The binder covers a largely hydrophobic surface of a Peptidase C39 domain-containing protein, where several strands lie between a helix and loops carrying acidic side chains. It is a helical minibinder of 66 residues. Every structure and binding outcome here is computed, and none is measured.

Target sequence: MRALGTVRGLGTNPESAITGLESMGYHALWFENATLARLIDLLGHDWPVIVFLRAANLPHGRAGLHAVVLVEINDEQAICLDPSLDQPLTLELSTFLSAWRILGSQGLVVWVS

Starting binder: MTKEEFKKLSIEEKFKLLKEGSKELEERSGIELPPVIAAAIIIAAIKSGNLKDLEDKVDFALKLAN

Modelled complex:
Amino acid sequence: MRALGTVRGLGTNPESAITGLESMGYHALWFENATLARLIDLLGHDWPVIVFLRAANLPHGRAGLHAVVLVEINDEQAICLDPSLDQPLTLELSTFLSAWRILGSQGLVVWVS
Amino acid sequence: MTKEEFKKLSIEEKFKLLKEGSKELEERSGIELPPVIAAAIIIAAIKSGNLKDLEDKVDFALKLAN
């Protein structure tokens, strides 16, 4: 099995995704073992955050790993945009956190200079 | 589109913007992009207010998405 840092939604692996983003003039940073407070802080600074959720923990019961864009998070819910789905994904906070934490609390931030 | 205009969009409008815009960005750029990556780029560009080349691509994608 490939390392947990290899994400299907990013193509081959995180290093290739970061290289591709940088070639387009964007900066990217991959992190793991993060906290809810970190996510709140990143969104408060207007940086979009890609997070990786275990699909089996989600209400839809879909298999595999989902890479999604986290756009809002608060004490009640997380709002995620997954272009592979037909509609936005609004998760109760506890559901979001369990799906996120089981995959190592990983994320990828993208920004411009 | 400005950061403030994006924030005022409903969740469904944001989703449509990002889904359709990410597809168009991939097509226009000629680079294979996972849709979630393209969506993150569009949000970053909107929030920064500062990349004219990407802003043009986002504007074009928004026009086609309607």

Binder helix 3 lies across target L21, Y26, P48 and I50, while helix 2 meets the target stretch from I79 to P88. Residues belong to the binder unless marked as the target's. Each mutant is built on the template, the best design so far.

## Mutant 1: L18S+I37T+A40K

L18 in helix 2 touches target L81. In helix 3, I37 touches target L21, and A40 sits against target I50 and V110. In the prediction, L18S+I37T+A40K seems unfavorable to binding. No reliable pose emerges. Polar or charged groups probably suit these hydrophobic partners poorly, though no single replacement can be blamed.

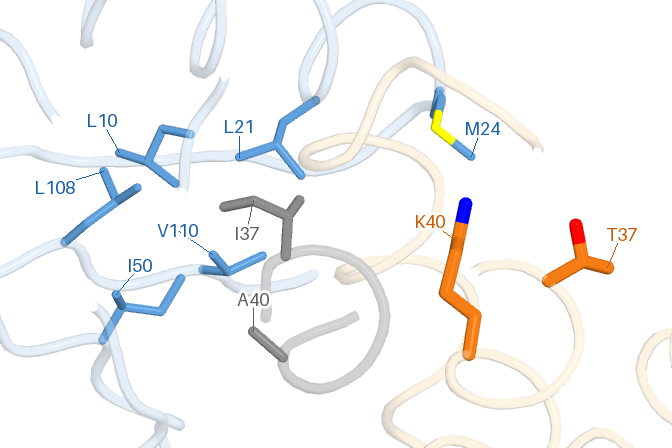
I37T and A40K laid onto the template's pose near target L21, I50 and V110, with old side chains gray, new ones orange and target residues blue. Throughout, dashed lines are the polar contacts of just the one model drawn; some don't hold up in repeat predictions, and the text doesn't count them.

## Mutant 2: A39P+I41S+L54V

In helix 3, A39 grazes target V69 and P83, and I41 rests on target L21 and Y26. L54 in helix 4 also meets target Y26. Engineered into the template, A39P+I41S+L54V is predicted to loosen binding. The binder cannot be placed with confidence. Proline may distort the helix and serine may give up hydrophobic packing, but their effects are not separated.

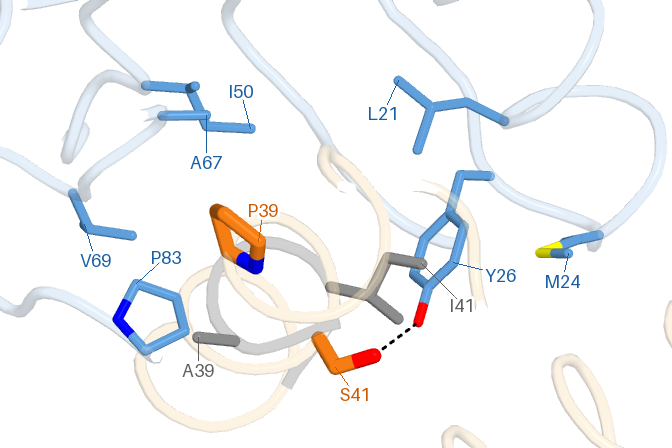
I41S and A39P beside target L21, Y26, V69 and P83.

## Mutant 3: F15Y+K47R

F15 in helix 2 lies against target L81, D82 and D86 to P88, and K47 in helix 3 touches target D46. Introducing F15Y+K47R decreases predicted affinity. Both replacements are conservative, and without a dependable pose, contacts cannot explain the loss.

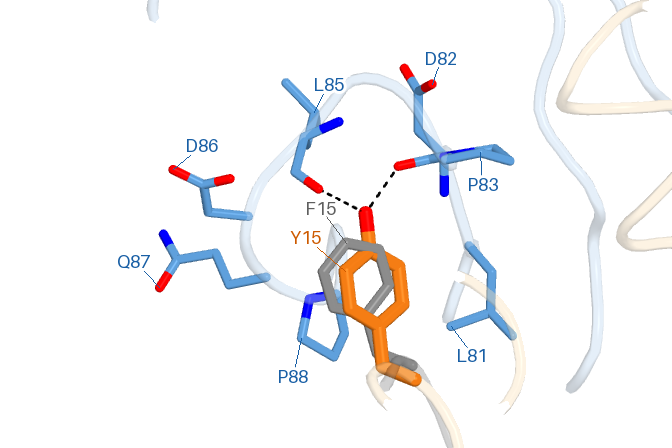
F15Y beside target L81, D82, D86, Q87 and P88.

## Mutant 4: F15Y+A44G

The same replacement of F15, on the target loop, now accompanies one at A44, which touches target P48 from helix 3. Modelled binding of F15Y+A44G is weaker than the template's. The pose is again uncertain. Suspicion falls on the tyrosine hydroxyl shared with mutant 3, which may crowd the loop, although glycine could also destabilize helix 3.

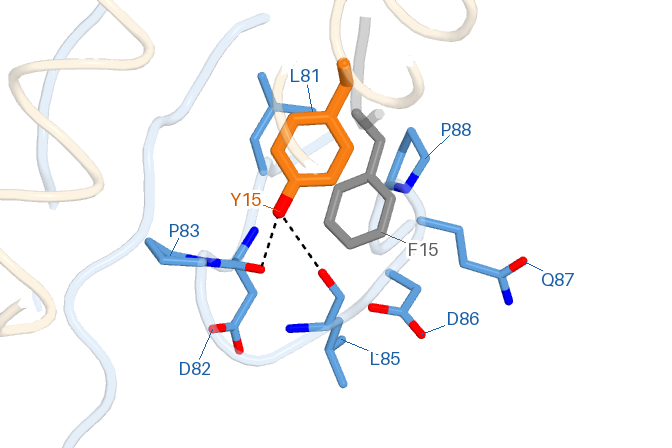
F15Y with target L81 and the target loop from D82 to P88.

## Mutant 5: I11P+F15N+K47R

I11, early in helix 2, touches target I79 and P88. F15 lies on the neighboring target loop, and K47 meets target D46. The I11P+F15N+K47R change is predicted to help binding, and this mutant becomes the template.

P11 keeps both partners, while N15 touches target L81, Q87 and P88 and hydrogen bonds to the backbone of target L85. R47 lies against target D46 and W47 and bonds to the backbone of target H45 and D46. K19 gains a salt bridge to target D86, while K14 loses one to target E72. The new backbone bonds plausibly contribute, but the credit belongs to the set.

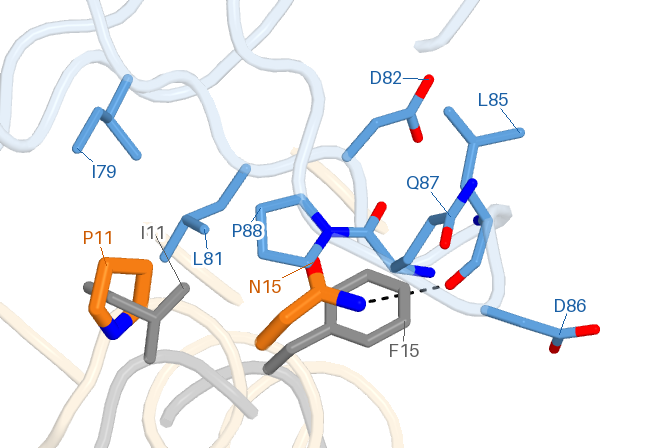
F15N and I11P beside target I79, L81, L85, Q87 and P88.

## Mutant 6: R47A

R47 holds the target loop from H45 to W47. Placed in the template, R47A appears unfavorable to predicted binding. Alanine makes no lasting target contact, which suggests that arginine's reach and hydrogen bond donors matter here.

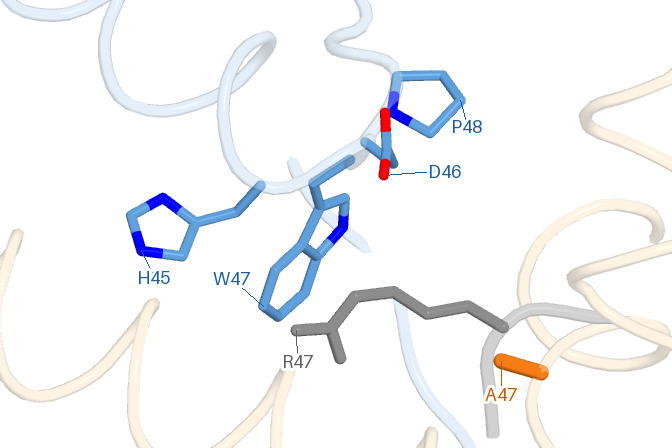
R47A beside target H45, D46, W47 and P48.

## Mutant 7: I37Q

I37 now rests on target L10 and L21. Built into the template, I37Q is expected to leave binding about the same, and it is not kept. Glutamine touches target L10 and A17 and hydrogen bonds to the backbone of target L10. That bond may offset the lost packing on target L21.

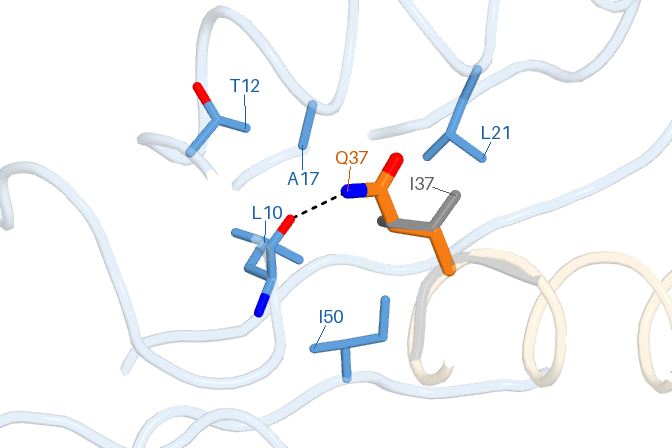
I37Q among target L10, A17 and L21.

## Mutant 8: L54Y

L54 in helix 4 only brushes target Y26 in this template. Introducing L54Y leaves computed affinity essentially unchanged, so leucine stays. Tyrosine makes the same glancing contact, so its larger ring apparently finds nothing more to engage.

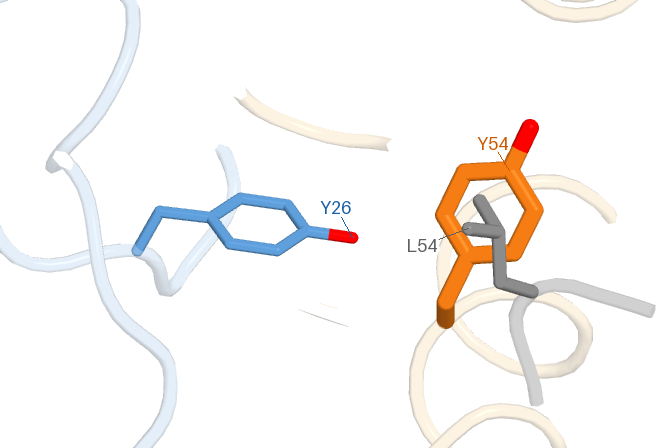
L54Y near target Y26.

## Mutant 9: L18A+D56E

L18 touches target L81, while D56 in helix 4 has no regular target partner. For L18A+D56E, predicted binding is stronger than the template's, and both replacements are carried forward.

A18 still touches target L81, and E56 remains without a partner. K14 regains its salt bridge to target E72, N15 bonds to the backbone of target Q87, and I43 reaches target L81. A smaller residue at 18 may let its neighbors settle closer, although D56E could also contribute.

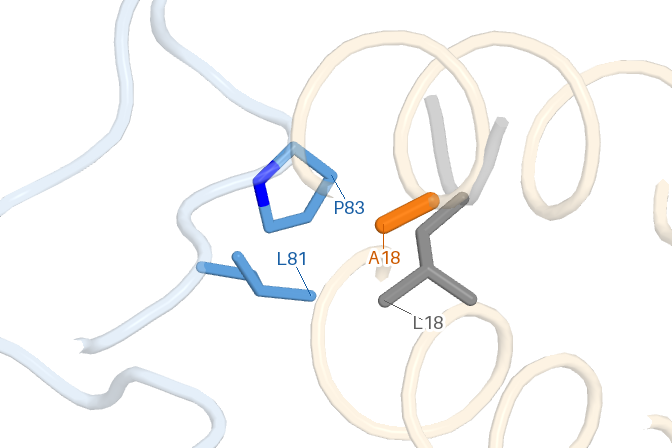
L18A beside target L81 and P83.

## Mutant 10: A40T

A40 faces target strand residues I50 and V110. The A40T change hurts modelled binding. Threonine touches target P48 and I50, and both it and A44 lose target V110. Its branched, polar side chain probably fits poorly where helix 3 lies close to the strands.

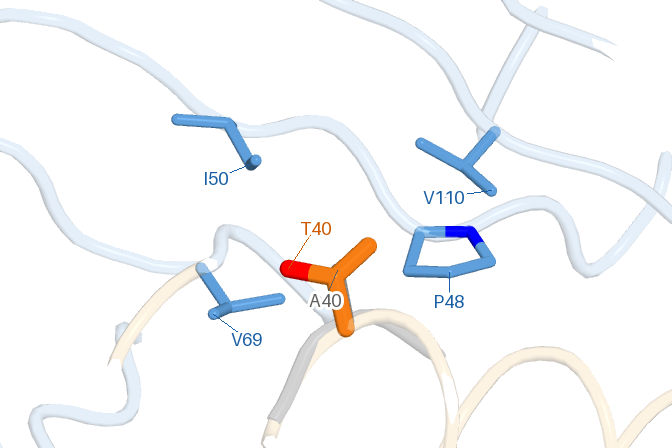
A40T among target P48, I50, V69 and V110.

## Mutant 11: P34E

P34, in the loop before helix 3, touches target L10. P34E seems favorable to binding in the prediction and joins the template. Glutamate lies along target G9, L10 and G11 and hydrogen bonds to the backbone of target G11. A40, I43 and A45 gain contacts with target V69, V71 and Y26, respectively. No salt bridge appears, so the benefit may come from the backbone bond and a better seated helix.

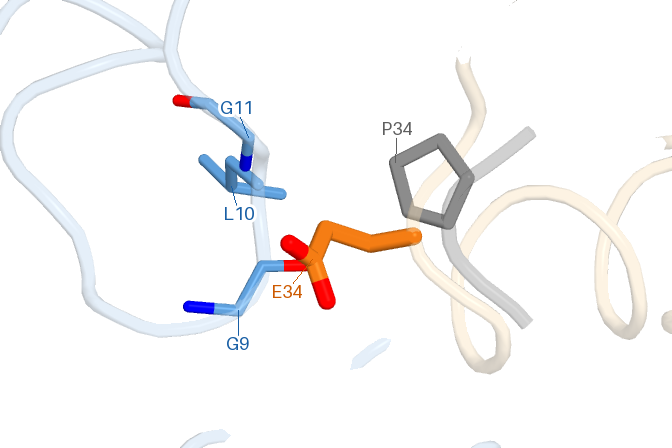
P34E beside target G9, L10 and G11.

## Mutant 12: A45V

A45 in helix 3 rests against target Y26. Engineered into the template, A45V loosens predicted binding. Valine keeps that contact, while L33 gains target V7 and M24, and I37 also gains target V7. These additions do not explain the loss, but valine's branching and lower helix propensity might.

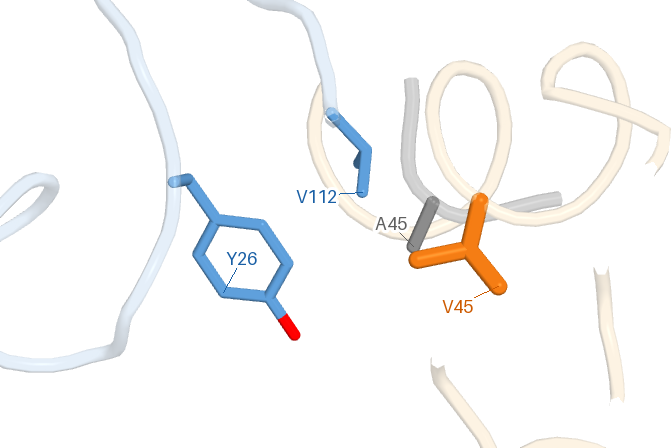
A45V near target Y26 and V112.

## Mutant 13: A65M

A65, in the binder's tail, has no persistent target contact. Introducing A65M lowers computed affinity. M65 touches target M24, and their backbones form a hydrogen bond, but the pose shifts. S48 gains target V112, while E34, I43 and A45 lose target L10, V71 and Y26, respectively. The new attachment may pull helix 3 out of its seat.

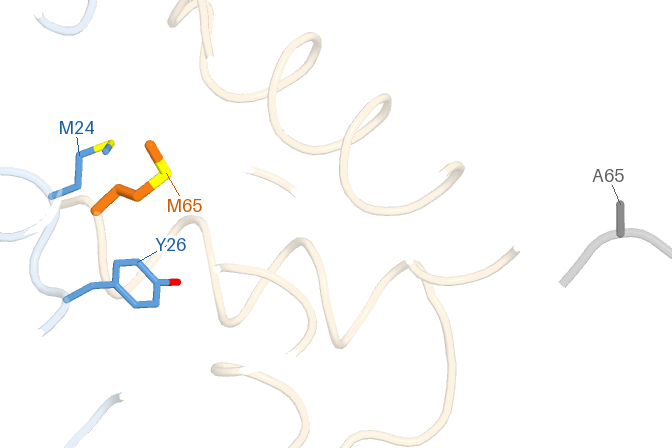
A65M near target M24 and Y26, with the old binder laid onto the new pose.

## Mutant 14: E32D

E32, in the loop before helix 3, has no stable target partner. Binding of the E32D mutant is predicted to be weaker than the template's. Aspartate merely skims target M1 and R2, and the contacts offer no clear reason for the decline.

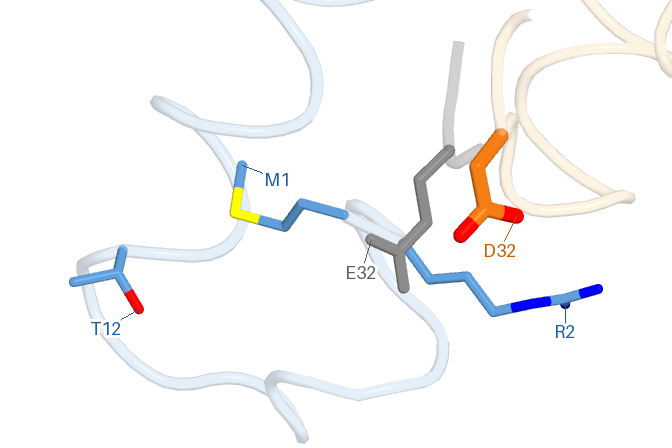
E32D near target M1, R2 and T12.

## Mutant 15: F60Y

F60 lies near the binder's C-terminus, without sustained target contact. The F60Y change hurts predicted binding severely. Tyrosine also stays off the target, yet I43 and A45 lose target V71 and Y26, while L33 and I37 gain target V7. The effect looks indirect, perhaps because the hydroxyl disturbs the binder's own packing.

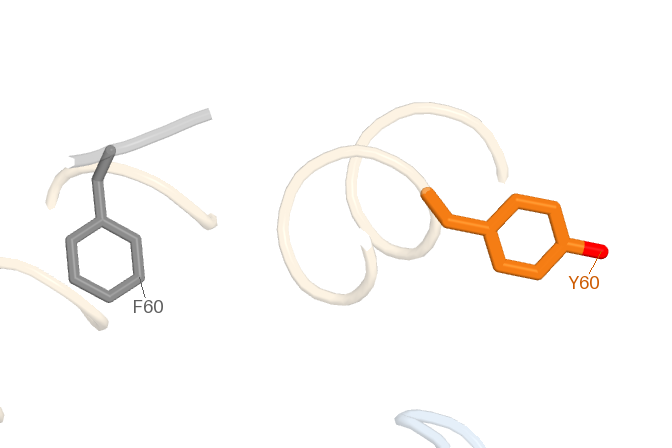
F60Y with the old binder laid onto the new pose and no target residue close enough to draw.

## Mutant 16: I43V

I43 in helix 3 sits against target P48 and V71. Placed in the template, I43V seems unfavorable to modelled binding. Valine retains both partners, but with one carbon fewer it may fill the space less completely.

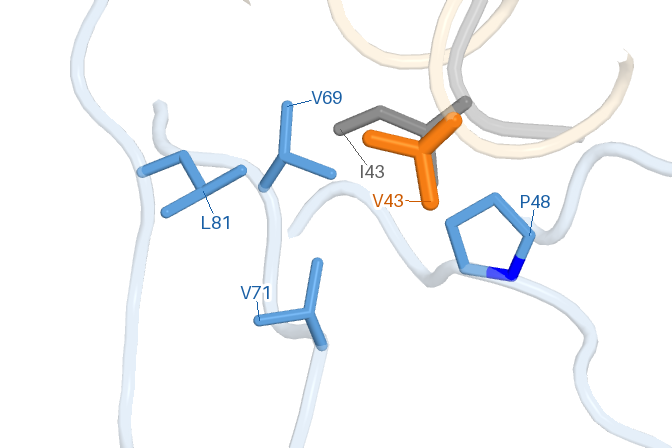
I43V among target P48, V69, V71 and L81.

## Mutant 17: I43W

The same isoleucine, against target P48 and V71, now becomes tryptophan. Built into the template, I43W is predicted to loosen binding greatly. No trustworthy pose remains. The indole is probably too bulky, which together with I43V suggests a narrow size preference.

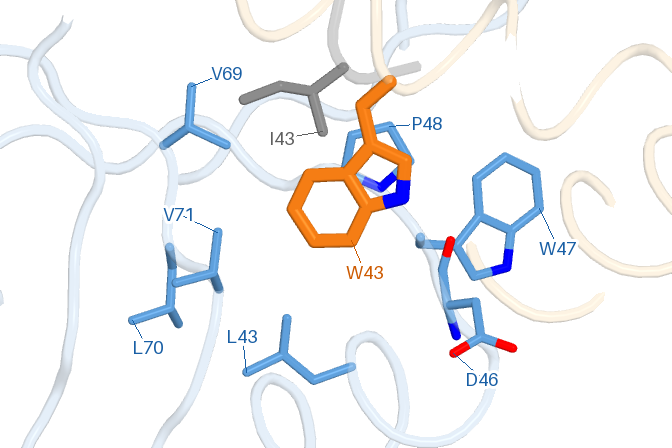
I43W among target W47, P48, V69 and V71.

## The final design and what the target favors

The best design is mutant 11, which carries I11P+F15N+L18A+P34E+K47R+D56E. Its predicted binding is far better than the starting binder's, and its interface is modelled with confidence.

Final binder: MTKEEFKKLSPEEKNKLAKEGSKELEERSGIELEPVIAAAIIIAAIRSGNLKDLEEKVDFALKLAN

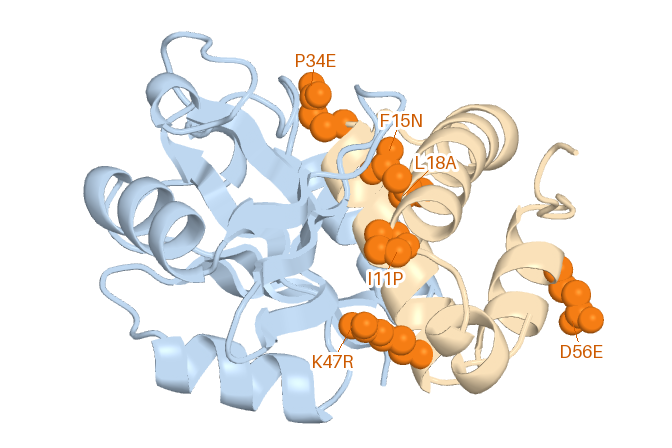
The final complex, with the target pale blue, the binder pale orange and side chains that differ from the start as orange spheres.

The predictions favor a closely fitted hydrophobic helix 3, with V36 on target I50, A67 and V68, and I41 on target L21 and Y26. They prefer small alanines at 40 and 45, and isoleucine at 43 against target P48 and V71. Position 37 accepts either isoleucine or glutamine.

Around this core, the favored design has polar side chains that reach the target backbone. N15 bonds to target D82, L85 and Q87, and E34 to target G11. R47 still touches target D46, though its backbone partner in the final model is target V71. Compact P11 and A18 rest on target I79 and L81, each having arrived with other replacements, while K3 and K19 form salt bridges with target D46 and D86.

The predictions argue against added bulk at 40 or 45, a smaller or much larger residue at 43, and trimming R47 to alanine. Tyrosine at 15 is suspect, though never tested alone. Positions outside the interface also need care, since E32D, A65M and especially F60Y all weaken predicted binding.